Mutating a minibinder against a bacterial 3-oxoacyl-ACP reductase

The target, a bacterial 3-oxoacyl-ACP reductase: MNNAGITRDGLLVRMKDDDWDRVMETNLRGAFLMTRAAAKVMMRQKAGRIINIASVAGAMGNPGQANYSAAKAGLIGLTKSTARELAHWSILVNAVAPGLIETDMSAAIPEAAREALLAQVPLGRIGTAREVAEVVRFLAGDGAAYITGQVLHVNGGLYI

The starting binder, 68 residues long: QSPESAENVKEVQVESIEIRPEPGGFAVAVVRLLLPGGERLVLVVKRRAERIRSAVAAIVRELKELYQ

Folding the sequences together gives this model.
């Protein structure tokens, strides 16, 4: 975690190559490689939809750190780029960026840490897997047929 | 109508789930679904490795319920 909201290793001027490389590996490369594999199959079918589901808060640091901002921008860029390319085959590509969801809150997390996390959510509660699934269902349905290249943040206002 | 036809799909079908480890304690799951009405959906889910299976299971379970 951090010790004042921003770790010394989270500041841009103090960010080590390994920290930056870890952000790129964990937030962009994996999603890119898996999206590419899925796209190859779907291009033969000339139909379908891809939804990337990835939290952009994966650095475990504060919003505003360079690695967090890069992860957020990277998800947006990957989603837009793949959507533009795959539109030629009538494939829609979008992303869902969840905030705090019940499946991320194991019973092992201390109550004080849980309360501190909840204090950061403007809606004052943890989201549910159902709420994420509702967005996925919408993006998969007929009402979203003209939506591609978009990232929907399902986060209770956590990162507004 | 043929039960093998995509248009005859009546419930969410999980065609495959592939989970691969990633650096930094993360994992990525590729979940291939066939939805009622024949739409194919691929979810690319990224979570910490200790959470990926429960996150995928929860999303799939809720999707199945939403389509009932």
């Amino acid at each position: 975690m951090n010790n004042a909201g921003i770790t010394r290793d989270g500041l841009l001027v103090r960010m080590k190559d390994d920290d930056w490389d870890r952000v790129m590996e964990t937030n962009l490369r994996g999603a890119f490689l898996m999206t590419r594999a899925a796209a190859k199959v779907m291009m033969r079918q000339k139909a379908g939809r891809i939804i990337n589901i990835a939290s952009v808060a994966g650095a475990m640091g504060n919003p505003g750190q360079a690695n967090y901002s890069a992860a957020k921008a990277g998800l947006i860029g990957l989603t837009k780029s793949t959507a533009r390319e795959l539109a030629h085959w009538s494939i829609l590509v979008n992303a869902v960026a969840p905030g705090l969801i019940e499946t991320d809150m194991s019973a092992a997390i201390p109550e004080a840490a849980r309360e501190a996390l909840l204090a950061q959510v403007p809606l004052g509660r943890i989201g549910t897997a159902r709420e994420v699934a509702e967005v996925v269902r919408f993006l998969a349905g007929d009402g979203a047929a003209y939506i591609t290249g978009q990232v929907l943040h399902v986060n209770g206002g956590l990162y507004i | 109508q043929s039960p093998e036809s995509a248009e005859n799909v009546k419930e969410v079908q999980v065609e495959s789930i592939e989970i691969r480890p990633e650096p930094g304690g993360f994992a990525v799951a590729v979940v291939r679904l066939l939805l009622p009405g024949g739409e194919r959906l691929v979810l690319v889910v990224k979570r910490r490795a200790e959470r990926i299976r429960s996150a995928v299971a929860a999303i799939v379970r809720e999707l199945k319920e939403l389509y009932q």

In the starting model, the binder's third strand paired with the target strand running from Arg49 to Ile53. On one side, its first two strands lay against the target helix bearing Thr26 and Met34. On the other, its second helix met the target helix spanning Ala129 to Arg137. All structures, and all effects on binding, were computed rather than measured. Each round began from the best design so far, called the parent.

1. The first round combined Val9→Thr, Val30→Ser and Val44→Ile. Val9, in a loop, had no steady target contact, and Val30 on the second strand touched target Met34. Val44 on the third paired with the backbone of target Ile51 and Ile53 and leaned on Asn52. The predicted outcome for binding was an improvement, and this design became the parent. Ile44 kept those contacts and added target Met34, Thr35 and Ile50, while the other two positions gained nothing. The extra methyl group may have filled space beside the target helix, although it was not tested alone.

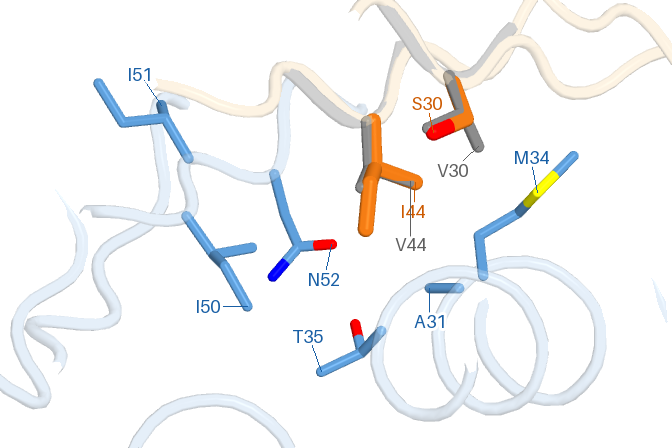
Val44→Ile and Val30→Ser near target Met34, Thr35, Ile50 and Asn52, with old side chains gray, new ones orange and target residues blue. Throughout, dashed lines are the polar contacts of just the one model drawn; the text goes by what most predictions agree on, which may be fewer bonds.

2. Arg47→Leu replaced a third-strand residue that formed a salt bridge with target Asp104. The computed effect was strongly unfavorable, and the parent was kept. The binder adopted a different pose, with Leu47 against target Met42. Leucine cannot partner a carboxylate, so the polar link to Asp104 had probably helped to position the binder.

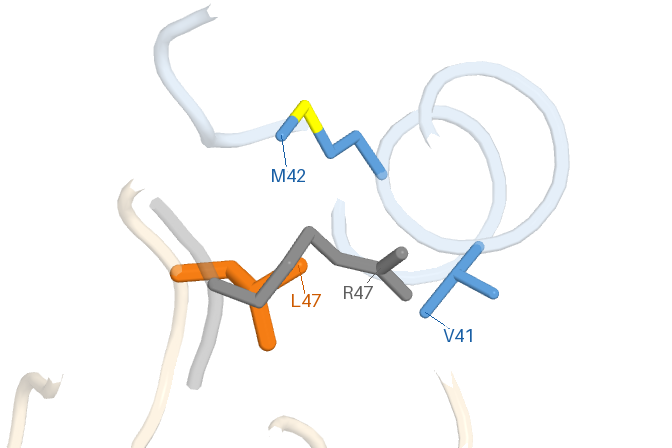
Arg47→Leu near target Val41 and Met42, with the old binder laid onto the new pose.

3. Leu66→Glu changed a second-helix residue that rested on target Arg130, Ala133, Glu134 and Arg137. Predicted affinity stood below that of the parent, so leucine stayed. In an altered pose, Glu66 formed a salt bridge with target Arg36 and touched Leu33, Met34 and Ala37. Despite its charges, the original patch seemed to prefer a hydrophobic partner for its alanine and the aliphatic stems of its longer side chains.

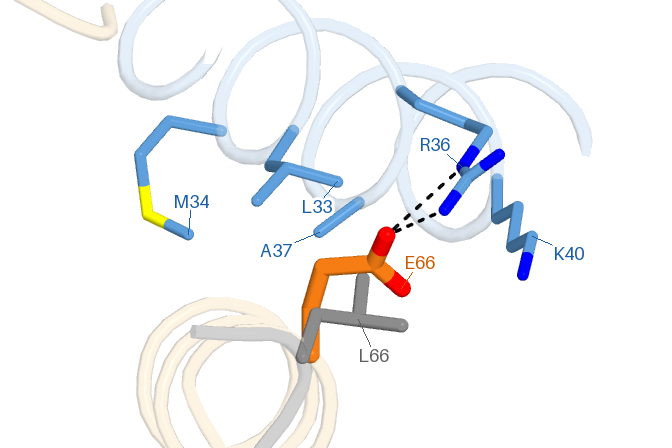
Leu66→Glu near target Leu33, Met34, Arg36 and Ala37, with the old binder superimposed on the new pose.

4. Phe26→Leu removed a second-strand ring that lay against target Thr26. The prediction was a gain of affinity, and the mutation was carried forward. In this model Leu26 touched target Ala59 instead. A smaller side chain may have been easier to accommodate, but the exchange of contacts alone did not explain the gain.

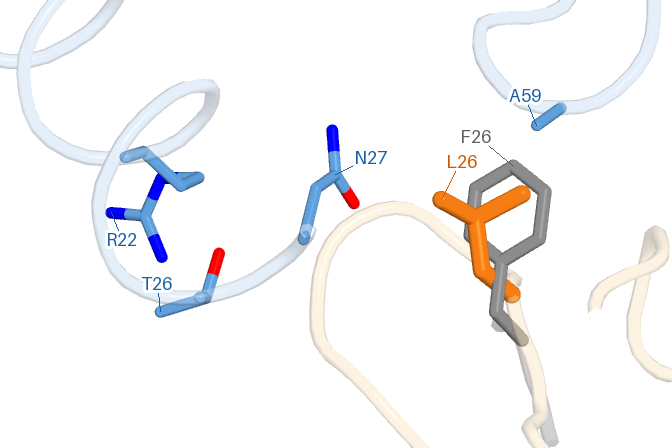
Phe26→Leu with target Arg22, Thr26, Asn27 and Ala59.

5. Glu22→Gly, Glu39→Arg and Lys46→Gln came together. Glu22 on the first strand only grazed target Thr26 and Gly30. On the third strand, Glu39 formed a salt bridge with target Arg49, and Lys46 hydrogen-bonded to the backbone of target Asn27 and Ile53. Binding was predicted to improve, making this the new parent. Arg39 sat near the like charge of target Arg49, but formed a salt bridge with Asp142 and a hydrogen bond to the Ala140 backbone. Gln46 kept the lysine's bonds and settled against Asn27. Elsewhere, binder Leu26 and Val28 reached target Thr26, Arg47 bonded to the backbone of target Ala54, and Ile44 lost target Ile50. The new polar links may have outweighed the repulsion, though no one mutation could be credited.

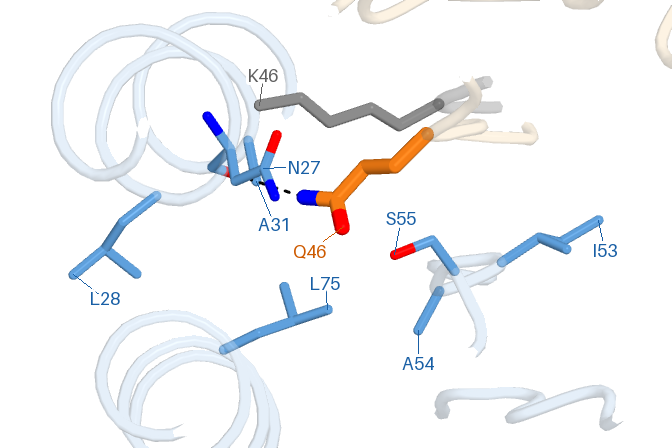
Lys46→Gln with target Asn27, Ala31, Ile53 and Ala54.

6. Ala58→Tyr enlarged a second-helix residue that scarcely reached target Thr103 and Ala129. The modelled effect on binding was about neutral, and alanine was retained. Tyr58 lay against Thr103, and binder Ile59 picked up target Val132 and Ala133. There was apparently room for a ring at this edge of the interface, but little to gain from it.

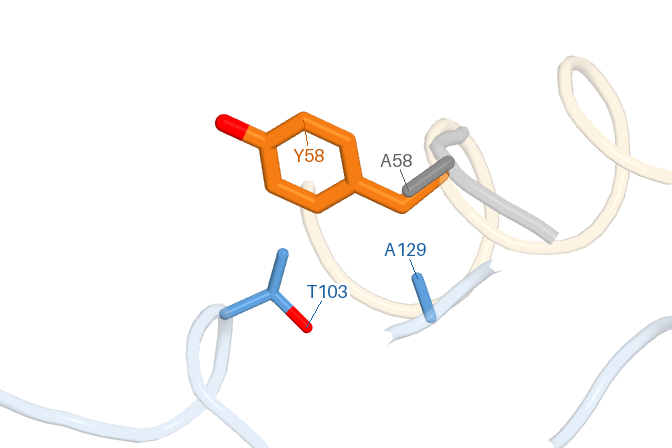
Ala58→Tyr beside target Thr103 and Ala129.

7. This round made Leu43→Phe, Gln46→Phe and Tyr67→Gln. Third-strand Leu43 had touched target Ile51 and Ile53, Gln46 had bonded to the backbone of target Asn27, and second-helix Tyr67 had leaned on target Arg137. Computed affinity fell far below the parent's, and all three were dropped. Phe43 kept only Ile53. Phe46 lay among target Asn27, Ala31, Ile53 and Leu75 without the Asn27 hydrogen bond, and Gln67 made no lasting contact. Binder Ile44 also lost target Ala31 and Asn52. Crowding at position 46 and the loss of Tyr67 were both plausible causes.

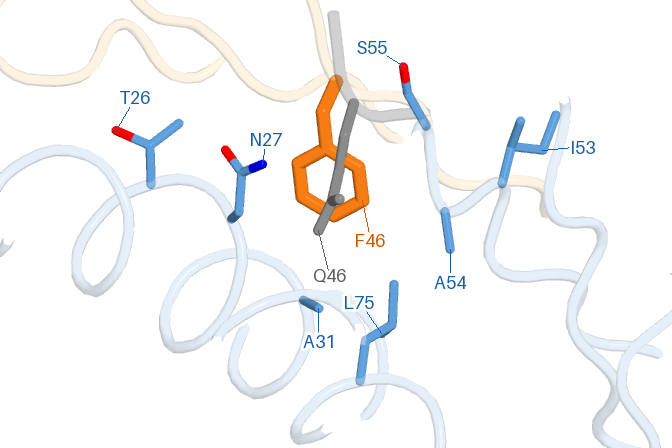
Gln46→Phe among target Asn27, Ala31, Ile53 and Leu75.

8. Leu26→Phe was joined by Arg40→Tyr and Val42→Lys on the third strand. In the parent, Leu26 touched target Val23, Thr26 and Tyr68, Arg40 paired with the backbone of target Arg49, and Val42 sat against target Ala38 and Met42. A loss of affinity was predicted, and the parent stood. Phe26 held only Tyr68, Tyr40 reached target Gln45, and Lys42 traded Met42 for target Ile50. The strand pairing survived, but binder Leu43 and Arg47 lost contacts. The returning phenylalanine probably cost something, given round 4, and a charge on the nonpolar patch around Ala38 may have added to it.

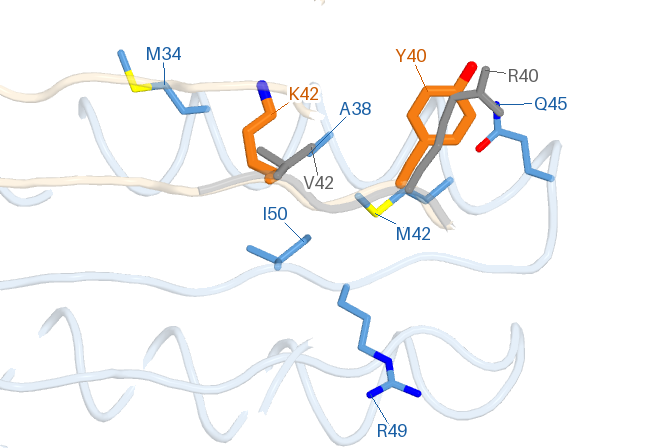
Val42→Lys and Arg40→Tyr with target Ala38, Met42, Gln45, Arg49 and Ile50.

9. Next came Leu41→Phe, Glu62→Asp and Leu66→Asn. Third-strand Leu41 touched target Arg49, Ile51 and Ala140. On the second helix, Glu62 formed a salt bridge with target Arg130, and Leu66 covered the patch from there to Arg137. The predicted outcome was a steep decline in binding, so none was kept. Phe41 added target Val136, Asp62 moved its salt bridge to Arg137, and Asn66 touched only Arg137. Binder Leu63 lost Val136, although Ile59 gained it. The shorter polar side chains may have upset the fit between the helices, consistent with round 3, but their effect could not be separated from that of Phe41.

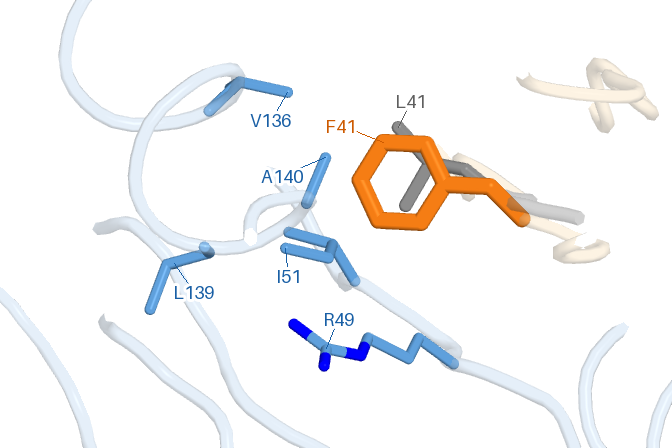
Leu41→Phe among target Arg49, Ile51, Val136 and Ala140.

10. Ala58→Leu returned to the helix position just brushing target Thr103 and Ala129. The effect was computed to be essentially neutral, leaving the parent in place. Leu58 contacted both residues, and binder Ile59 again gained target Val132 and Ala133. As with tyrosine, more contact here brought no clear predicted benefit.

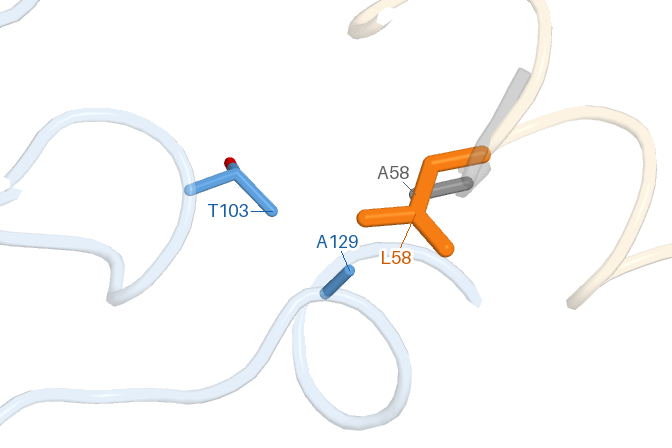
Ala58→Leu beside target Thr103 and Ala129.

11. Glu18→Tyr, Ile44→Leu and Arg47→Asn were made together. First-strand Glu18 had skimmed target Met34, Ile44 had sat among target Ala31, Met34, Thr35 and Asn52, and Arg47 had engaged target Asp104 and the Ala54 backbone. Predicted affinity stood roughly level with that of the parent, which was retained. Tyr18 rested on Met34, Leu44 exchanged Ala31 for target Ile50, and Asn47 hydrogen-bonded to Asp104. Set beside round 2, this suggested that a neutral polar partner for Asp104 could suffice, though the other mutations might have masked a cost.

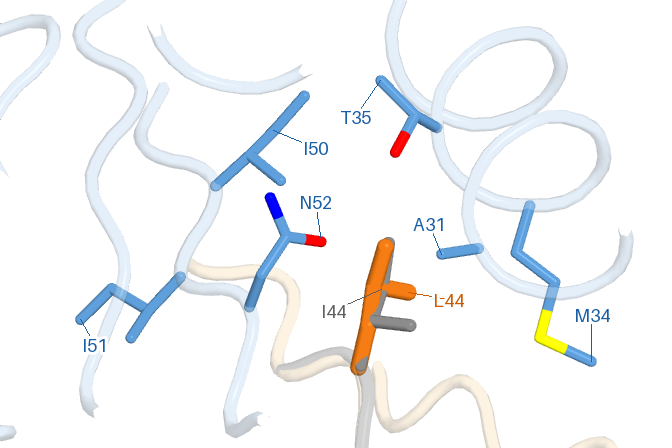
Ile44→Leu with target Ala31, Met34, Thr35, Ile50 and Asn52.

12. Leu43→Phe was now tried alone, at the position facing target Ile51 and Ile53. The prediction was no appreciable change in affinity, and leucine stayed. Phe43 touched only Ile53, and a few nearby contacts shifted, with binder Gln46 losing its hydrogen bond to target Asn27. Neither this ring nor the loss of that bond therefore seemed enough to explain round 7, which pointed toward Phe46, Gln67 or the combination.

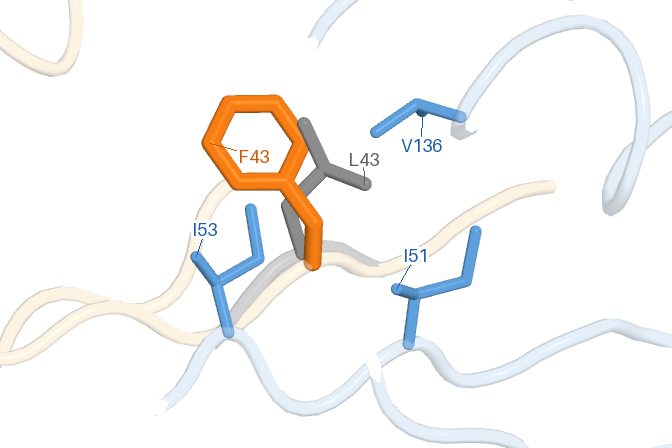
Leu43→Phe with target Ile51, Ile53 and Val136.

13. Val28→Lys changed a second-strand residue lying on target Thr26, Gly30 and Met34. Modelled binding declined sharply, and the mutation was discarded. Lys28 bonded to the Thr26 backbone and stretched along target Asn27, Gly30, Ala31 and Met34, while binder Ile44 lost Ala31. One hydrogen bond was probably poor compensation for burying a long, charged side chain against this uncharged helix face.

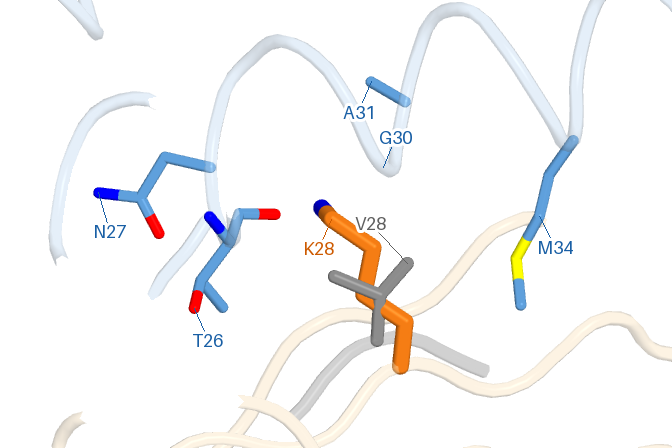
Val28→Lys with target Thr26, Asn27, Gly30, Ala31 and Met34.

14. Ile44→Arg replaced the side chain nestled among target Ala31, Met34, Thr35 and Asn52. The predicted effect was highly unfavorable, so isoleucine remained. Arg44 preserved the strand pairing but left Thr35, reaching past target Gly30 to the Thr26 backbone. Binder Val28, Leu43 and Gln46 all lost interactions. The largely nonpolar pocket appeared to suit neither the length nor the charge of arginine.

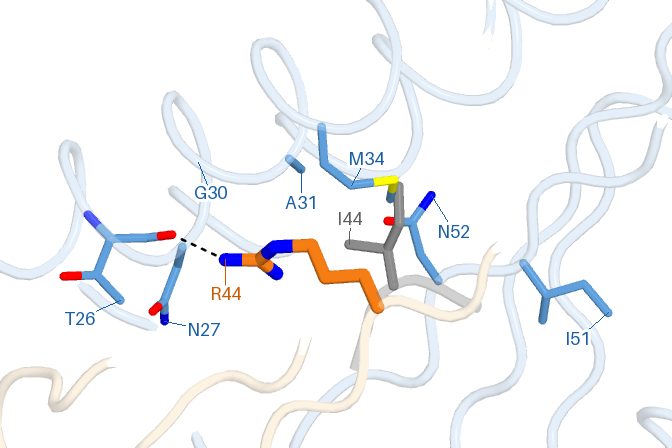
Ile44→Arg with target Thr26, Gly30, Ala31, Met34 and Asn52.

15. This round combined Pro23→Trp, Leu43→Tyr and Ile44→Tyr. First-strand Pro23 had touched target Arg22, Leu43 had faced target Ile51 and Ile53, and Ile44 had filled the pocket by target Met34. Computed affinity lay well below the parent's, a large loss, and the set was rejected. Trp23 added a hydrogen bond to target Asp19, and Tyr43 kept both isoleucines. Tyr44 bonded to the backbone of target Thr26 and Ala31 but gave up Thr35 and Asn52, while binder Val28 lost Met34. The resemblance to round 14 suggested an oversized residue at 44, without isolating it.

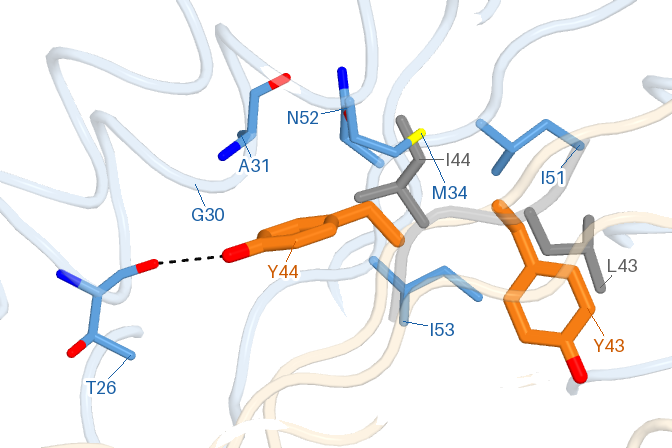
Ile44→Tyr and Leu43→Tyr with target Thr26, Ala31, Met34, Ile51 and Ile53.

16. Leu26→Pro altered the second-strand residue touching target Val23, Thr26 and Tyr68. Affinity was predicted to be about unchanged, and the parent was kept. Pro26 held Val23 and Thr26 but not Tyr68, and binder Arg51 gained contact with target Asp104. A compact nonpolar residue seemed sufficient here.

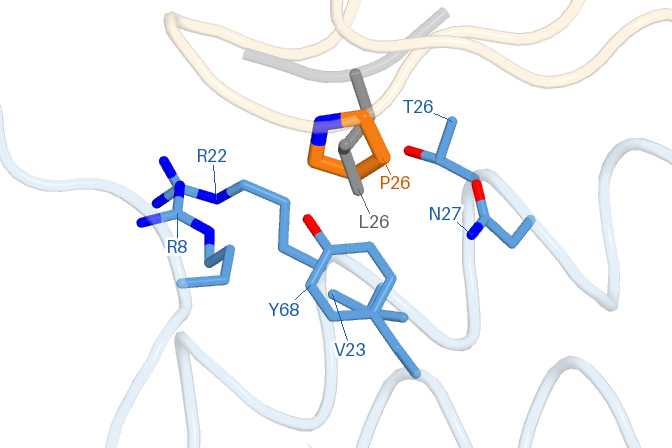
Leu26→Pro with target Val23, Thr26 and Tyr68.

The best design overall came from round 5: QSPESAENTKEVQVESIEIRPGPGGLAVASVRLLLPGGRRLVLIVQRRAERIRSAVAAIVRELKELYQ

It carried Val9→Thr, Glu22→Gly, Phe26→Leu, Val30→Ser, Glu39→Arg, Val44→Ile and Lys46→Gln. It was predicted to bind far better than the starting design, and its interface was modelled with confidence.

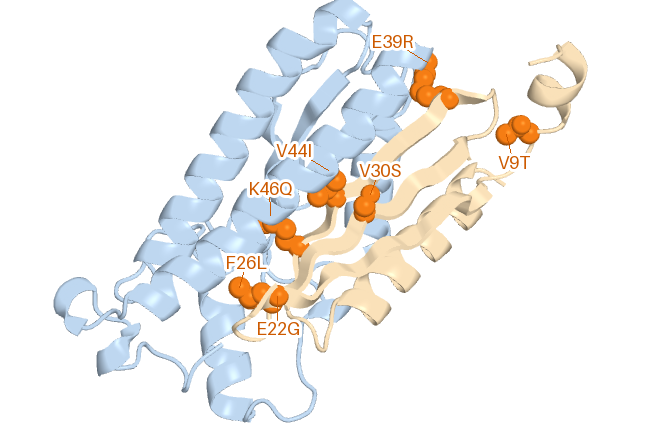
The whole final complex, with the target pale blue, the binder pale orange and side chains that differ from the start as orange spheres.

The predictions favored a binder whose residues 40, 42, 44 and 46 paired with the backbone of target Arg49, Ile51 and Ile53, with hydrophobic side chains from 41 to 45. Position 44 suited isoleucine, and apparently leucine, against target Met34 and Thr35. Along that same target helix, the models preferred valine to lysine at binder position 28, and leucine or proline to phenylalanine at 26. Polar residues flanked the strand's hydrophobic stretch. The clearest need was a partner for target Asp104 at position 47, either arginine or perhaps asparagine, while Arg39 and Gln46 were favored only as part of a group. On the binder's second helix, the best design kept Leu63, Leu66 and Tyr67 around target Ala133 and Arg137, with Glu62 paired to target Arg130.

The predictions argued against lysine at 28, arginine at 44, leucine at 47 and glutamate at 66. Less certainly, because other mutations came with them, they also disfavored lysine at 42 and aromatic rings at 44 or 46. Extra bulk at 43 or 58 was tolerated but brought no expected gain in affinity.